The target is Staphylococcus aureus glycerol-3-phosphate cytidylyltransferase: MKRVITYGTYDLLHYGHIELLRRAREMGDYLIVALSTDEFNQIKHKKSYYDYEQRKMMLESIRYVDLVIPEKGWGQKEDDVEKFDVDVFVMGHDWEGEFDFLKDKCEVIYLKRTEGISTTKIKQELYGKDAK

The starting binder is a nanobody: QVQLQESGGGLVQPGGSLRLSCAASGFTYDFGSMSWVRQAPGEGREWVSSIYEGDDYTFYAKSVKGRFTIARDNVKNTLYLLMDSLKSDDTAVYYCAKRYGDDDGAPYSWGQGTQVTVSS

A model of the two together, with the target as the first chain:
């Protein structure tokens, strides 16, 4: 079994999220998503539209996702890779290089995101810049 | 926009010490992560150390752990890298970087770098 892990908030799921998850899943046999808790988002000064349980339910409904675990802090990635016997660590290419310290434990891959879509951009297009 | 300026690099003998500074200006929030990233000639960039706001997590690359210390002075908006027990392999340009949050596609701001040379 080849296990893949990726991390994120995954609020307001959109096509770009699904495409990233599909490509991550294709790198192995089992995809783990570490999902930012509401508490962790609060210390990052970040507020999601859906709470953790709602975002978890949505991720668990996606055919490419095999397990959802909580992301509670910046320092858990090394432990998660060991605990879950992770073979492939995947993040978006905007993180390129930052998690290379994991390369002695697993493969590290940075995937290009789908152009022209993000949760931030969708909010801006729906509400305009004045809605903030 | 954040502007980042590194200083404190120079020539030092093996076993020596340096303190790098990164002055940050032009931002009014203390949110986010800051990192030291180095690049030796002909090599890719290596994240050396990061400090993350919120849970006080600090990261060190295995090559520098125990020898380097990252610190942040929020009053002066200055990031430091205290480098002890320097080796020739530490020779590189050292960049300060700030990531604006963890949202998809979040950008980094980069300084211009400061040269550290460790030679006997």
């Amino acid at each position: 079994m080849k296990r893949v892990i990726t991390y994120g908030t995954y609020d307001l799921l959109h096509y770009g999220h699904i495409e990233l998850l599909r490509r991550a899943r294709e790198m192995g046999d089992y995809l783990i998503v570490a999902l930012s808790t509401d508490e962790f988002n609060q210390i990052k000064h970040k507020k999601s539209y859906y709470d953790y349980e709602q975002r978890k339910m949505m991720l668990e409904s996606i055919r490419y996702v095999d397990l959802v675990i909580p992301e509670k802090g910046w320092g858990q990635k090394e432990d998660d890779v060991e605990k879950f016997d992770v073979d492939v660590f995947v993040m978006g290419h905007d993180w390129e290089g930052e998690f290379d310290f994991l390369k002695d434990k697993c493969e590290v891959i940075y995937l290009k995101r789908t152009e022209g879509i993000s949760t931030t951009k969708i909010k801006q297009e729906l509400y305009g810049k004045d809605a903030k | 926009q954040v502007q980042l300026q590194e200083s404190g690099g120079g020539l030092v003998q093996p076993g020596g010490s340096l303190r790098l500074s990164c002055a940050a200006s032009g931002f009014t929030y203390d949110f986010g992560s800051m990192s030291w990233v180095r690049q030796a000639p002909g090599e890719g960039r290596e994240w050396v150390s990061s400090i993350y706001e919120g849970d006080d997590y600090t990261f060190y690359a295995k090559s520098v752990k125990g020898r380097f210390t990252i610190a942040r002075d929020n009053v002066k908006n200055t990031l430091y890298l205290l480098m002890d027990s320097l080796k020739s392999d530490d020779t590189a340009v050292y960049y300060c970087a700030k990531r604006y949050g963890d949202d998809d596609g979040a950008p980094y701001s980069w300084g211009q770098g400061t040269q550290v040379t460790v030679s006997s």

The site spans helices and loops. The binder's CDR2 lies against target Trp74, Gly75 and Phe101, while its CDR3 forms salt bridges with target Lys44, Lys46, Asp94 and Arg113. Numbering is sequential along each chain, not by an antibody scheme.

All structures, and all gains or losses in binding, are computed rather than measured. Each candidate is built on and compared with the reference, the best design so far.

## Candidate 1

With F31D, Y57W, F59L and D102V, the predicted interface is far worse than the reference's. Binder Asp102 bridges target Lys44 and Lys46, whereas valine sits against target Tyr7, Met91 and Trp95 in a shifted pose. Losing that charge may hurt, even though binder Asp31 now pairs with target Lys46, but the four swaps cannot be separated.

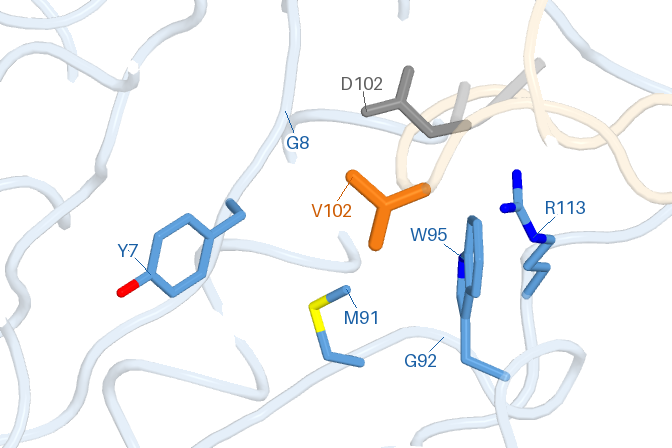
D102V near target Tyr7, Met91 and Trp95, with the old binder overlaid on the new pose (old side chain gray, new orange, target blue). Dashes in these pictures mark polar contacts in a single prediction; the text counts only contacts that most of the models share.

## Candidate 2

Here we have F31Y and G54A, and predicted binding is greatly diminished. In the reference, binder Phe31 rests on target His45 and binder Gly54 grazes target Ile43. The variant finds no reliable pose, so there are no new contacts to explain the loss.

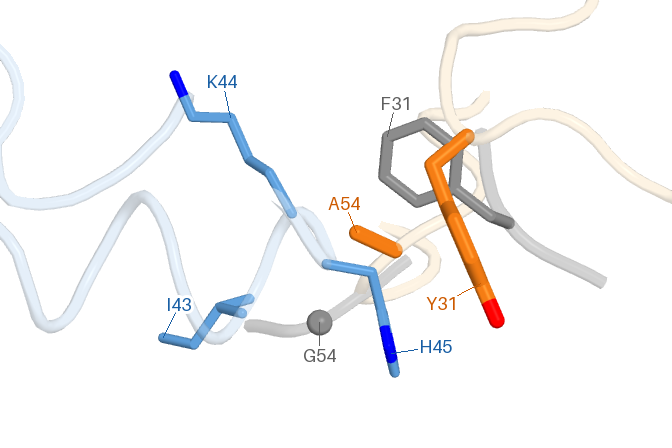
F31Y and G54A beside target Ile43, Lys44 and His45.

## Candidate 3

For Y57F, expected affinity is severely compromised. Binder Tyr57 lies against target Trp74 and Gly75. Phenylalanine removes only the hydroxyl, yet the binder can no longer be placed with confidence, and the old contacts do not say why.

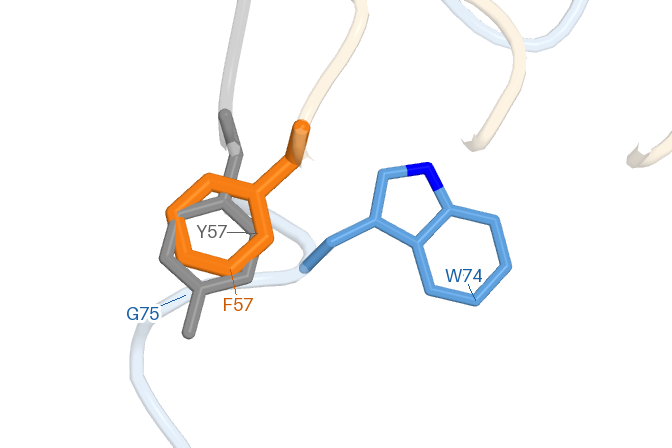
Y57F beside target Trp74 and Gly75.

## Candidate 4

As for D103Y and G105Y, the nanobody ends up binding worse in the model. Binder position 103 trades its salt bridge to target Lys46 for contacts including target Tyr7, Glu71 and Trp95. Binder position 105 exchanges a backbone hydrogen bond to target Asp94 for packing against target Arg113 and Ser118. The pose shifts and binder Arg99 loses its salt bridge to target Asp94, suggesting that the added bulk displaces useful pairings.

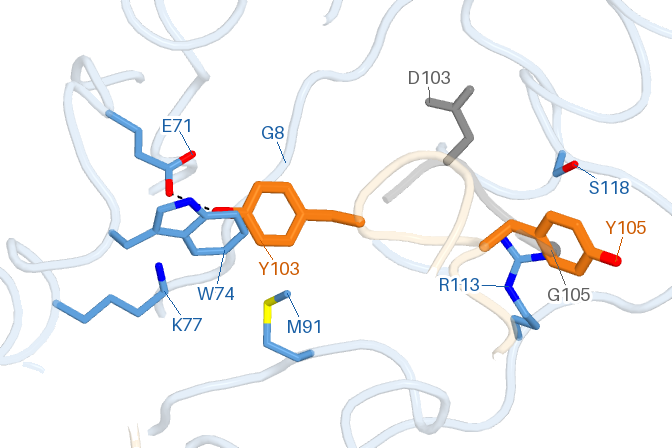
D103Y and G105Y near target Glu71, Trp74, Arg113 and Ser118, with the old binder overlaid on the new pose.

## Candidate 5

For G54N, the prediction is a large loss of affinity. Binder Gly54 only brushes target Ile43, and asparagine yields no dependable pose. This part of CDR2 may need glycine's small size or flexibility, though the contacts cannot establish that.

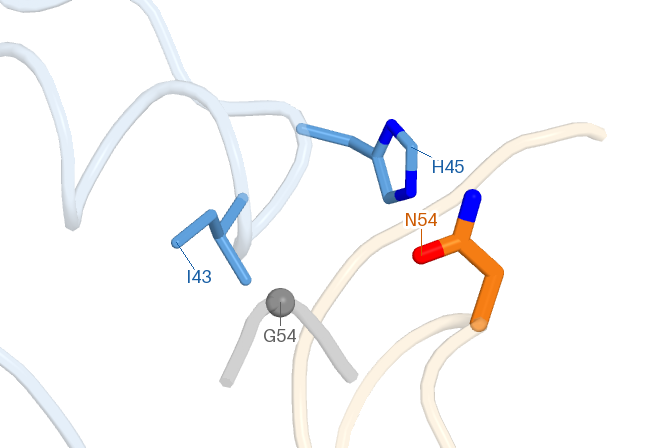
G54N near target Ile43 and His45, with the old binder overlaid on the new pose.

## Candidate 6

Upon F31Y, G54A, Y57F and P107T, the complex is expected to form less readily. Binder Tyr31 and Ala54 both reach target Lys44, binder Phe57 adds target Phe101, and binder position 107 still makes no lasting contact. Meanwhile binder Asp102 loses its salt bridge to target Lys44, perhaps a poor exchange for the extra packing.

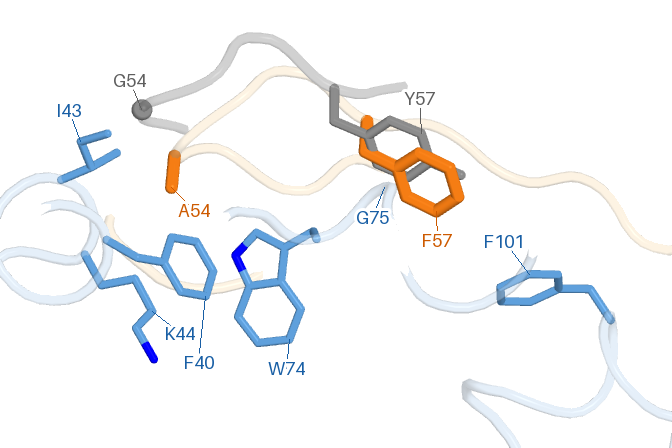
Y57F and G54A with target Ile43, Lys44, Trp74 and Phe101.

## Candidate 7

With F31N, the predicted interface is about as good as the reference's. Binder position 31 leaves target His45 to lie against target Lys44 and hydrogen-bond to its backbone, so a ring seems dispensable here. The starting design remains the reference.

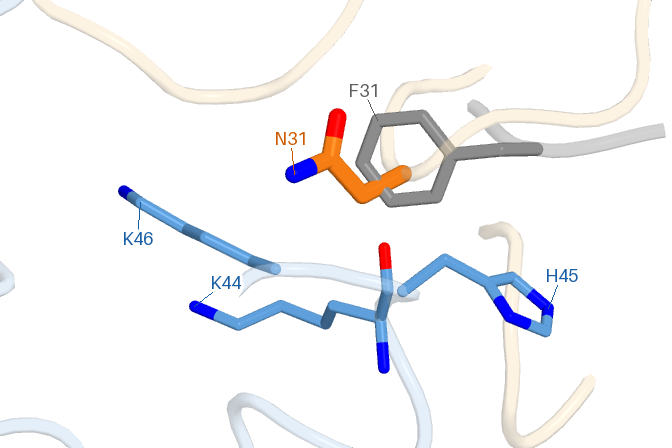
F31N near target Lys44, His45 and Lys46, with the old binder overlaid on the new pose.

## Candidate 8

Here the swap is Y52F, and predicted binding is enhanced. Binder Tyr52 touches target Trp74 and hydrogen-bonds to target Glu98. Phenylalanine gives up that bond and nestles among target Trp74, Trp95, Glu98 and Phe99, while binder Ser35 supplies a new bond to the glutamate. This largely aromatic patch probably prefers a ring without a polar tip. Y52F is carried forward into the reference.

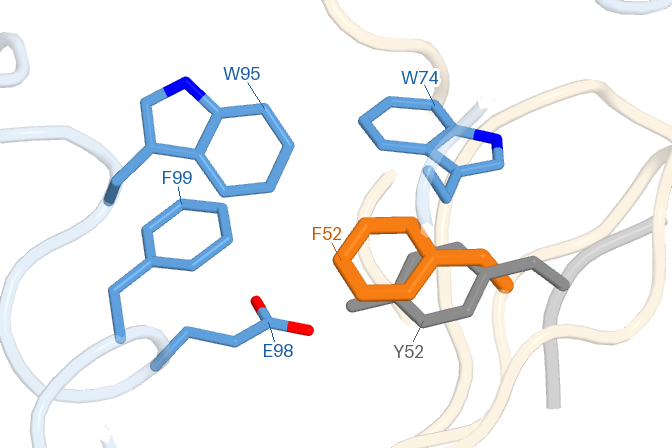
Y52F among target Trp74, Trp95, Glu98 and Phe99.

## Candidate 9

For D56G, Y57F, D103G and D104E, expected affinity is essentially unaltered. Binder position 56 stays clear of the target, and binder Phe57 packs as the tyrosine does. The CDR3 swaps lose salt bridges to target Lys46 and Arg113, but the longer binder Glu104 hydrogen-bonds to target His14, His17 and Thr119. Gains and losses may cancel, and the reference stands.

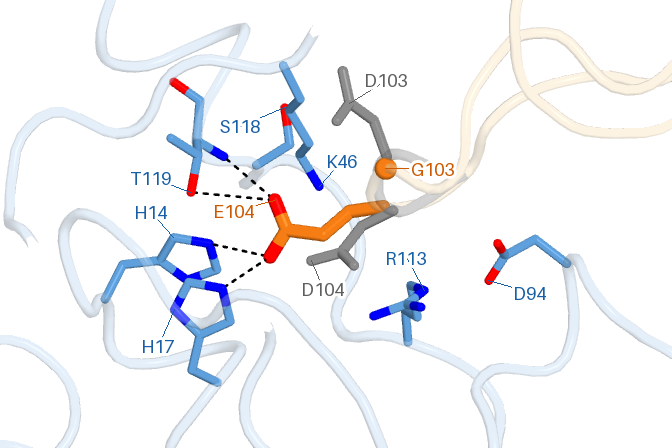
D104E and D103G with target His14, His17, Lys46, Arg113 and Thr119.

## Candidate 10

As for Y29E, Y57F, D103G and D104E, the nanobody ends up binding better in the model. Binder Tyr29 packs and hydrogen-bonds with target His45, which glutamate only grazes. Binder Phe57 keeps its packing, binder Gly103 loses the bridge to target Lys46, and binder Glu104 this time retains the one to target Arg113.

This differs from the previous candidate only in having Glu29 and keeping Asp56. The extra negative charge might suit the site's lysines, but no direct contact explains the gain. All four swaps join the reference.

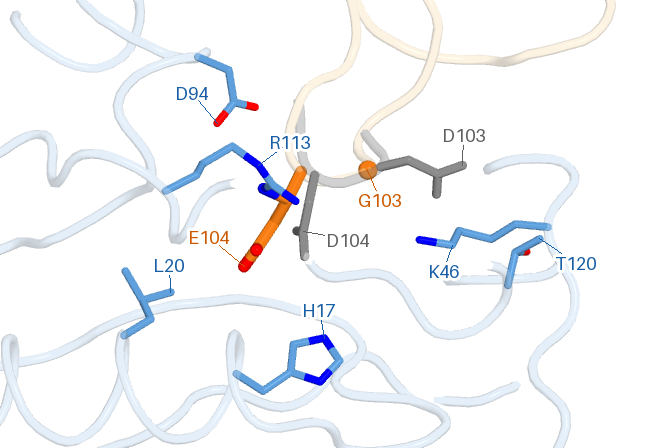
D104E and D103G with target His17, Lys46, Asp94 and Arg113.

## Candidate 11

Upon G32I and P107T, the complex is expected to form slightly more readily. Binder Gly32 has no stable contact, whereas isoleucine lays a hydrophobic side chain against target Lys44 and Trp74. Binder position 107 has no regular partner before or after, so Ile32 is the likelier contributor, though it is never tested alone. Both swaps are kept.

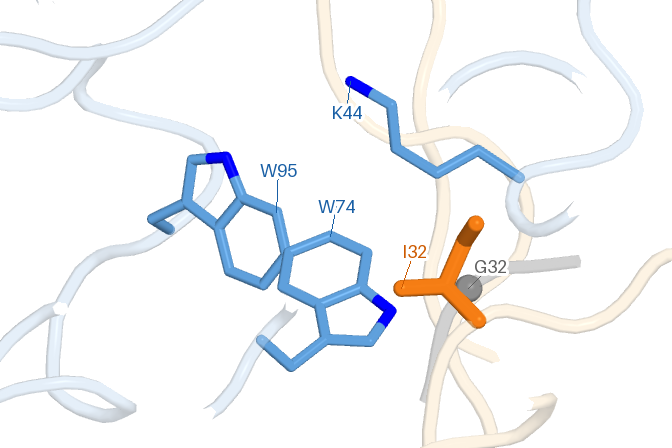
G32I with target Lys44, Trp74 and Trp95.

## Candidate 12

With E29S, F31Y, F57S and E104P, the predicted interface roughly equals the reference's. Binder position 29 is disengaged either way, and binder Tyr31 gains a backbone hydrogen bond to target His45. Binder Ser57 loses target Phe101 but bonds to the backbone of target Gly75. Binder Glu104, which in this reference bonds to target His14 and Thr119, gives way to a proline against target Arg113. Target Glu98 loses its bonds to binder serines but pairs with binder Arg99. These trades seem to balance, and the reference holds.

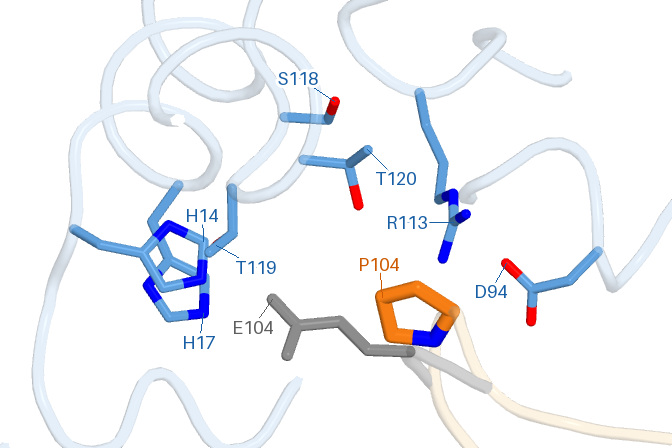
E104P with target His14, Arg113, Ser118 and Thr119.

## Candidate 13

Here we have E29H and I32V, and predicted binding is largely unaffected. Binder position 29 still has no consistent partner. The shorter binder Val32 keeps target Trp74 but lets go of target Lys44, hinting that the tryptophan contact matters more. Neither swap is kept.

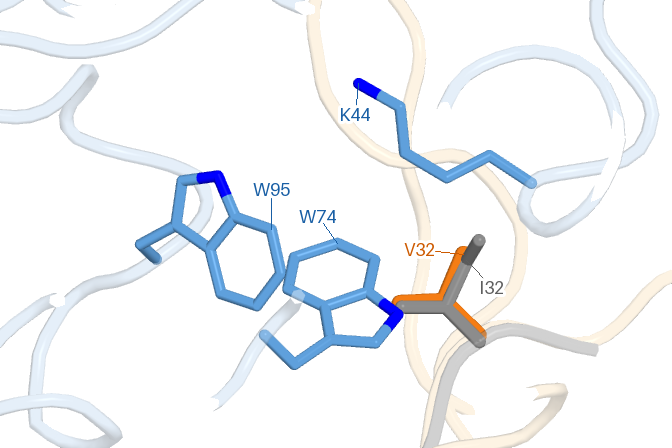
I32V with target Lys44, Trp74 and Trp95.

## Candidate 14

For E53Y, F57Y, G103K and E104H, expected affinity is compromised. Binder Tyr53 settles against target His45, and binder Tyr57 trades target Phe101 for a hydrogen bond to target Glu78. Neither binder Lys103 nor His104 finds a stable partner, so the bonds to target His14 and Thr119 disappear. Binder Asp102 also loses its bridge to target Lys44. Removing two acids and adding a lysine plausibly suits this basic surface poorly, though no single swap can be blamed.

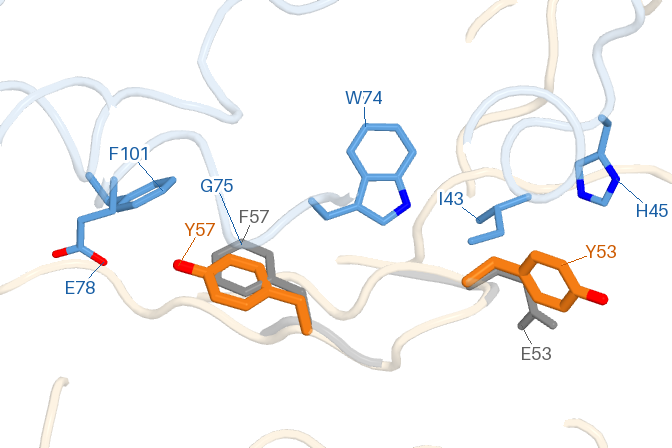
F57Y and E53Y with target His45, Trp74, Glu78 and Phe101.

## The resulting design

The best design is candidate 11, predicted to bind far better than the start. It carries Y29E, G32I, Y52F, Y57F, D103G, D104E and P107T.

Its sequence is: QVQLQESGGGLVQPGGSLRLSCAASGFTEDFISMSWVRQAPGEGREWVSSIFEGDDFTFYAKSVKGRFTIARDNVKNTLYLLMDSLKSDDTAVYYCAKRYGDGEGATYSWGQGTQVTVSS

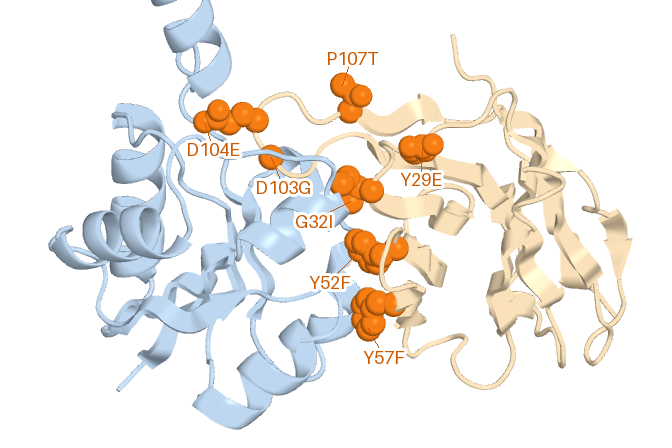
The final complex, with the target pale blue, the binder pale orange and the side chains that differ from the start as orange spheres.

## What this target wants

The predictions favor hydrophobic packing around target Trp74, Trp95, Phe99 and Phe101. Phenylalanine at binder position 52 is the one gain shown by a lone swap. It is joined by a branched aliphatic residue at binder position 32 and rings at 57 and 59, although Phe57 depends on context and fares very badly alone in the starting design. Beside this patch, target Glu98 takes hydrogen bonds from binder Ser33, Ser35, Ser50 and Tyr108.

In CDR3, the predictions favor complementary charges: binder Arg99 against target Asp94, and binder Asp102 against target Lys44 and Lys46. Glutamate suits binder position 104, though proline is tolerated alongside other swaps, and binder positions 29 and 31 accept varied side chains in some settings.

The changes to avoid are replacing binder Gly54 or Asp102, crowding binder positions 103 and 105 with large rings, and making CDR3 more positive. Apart from G54N, those warnings all rest on swaps made in combination.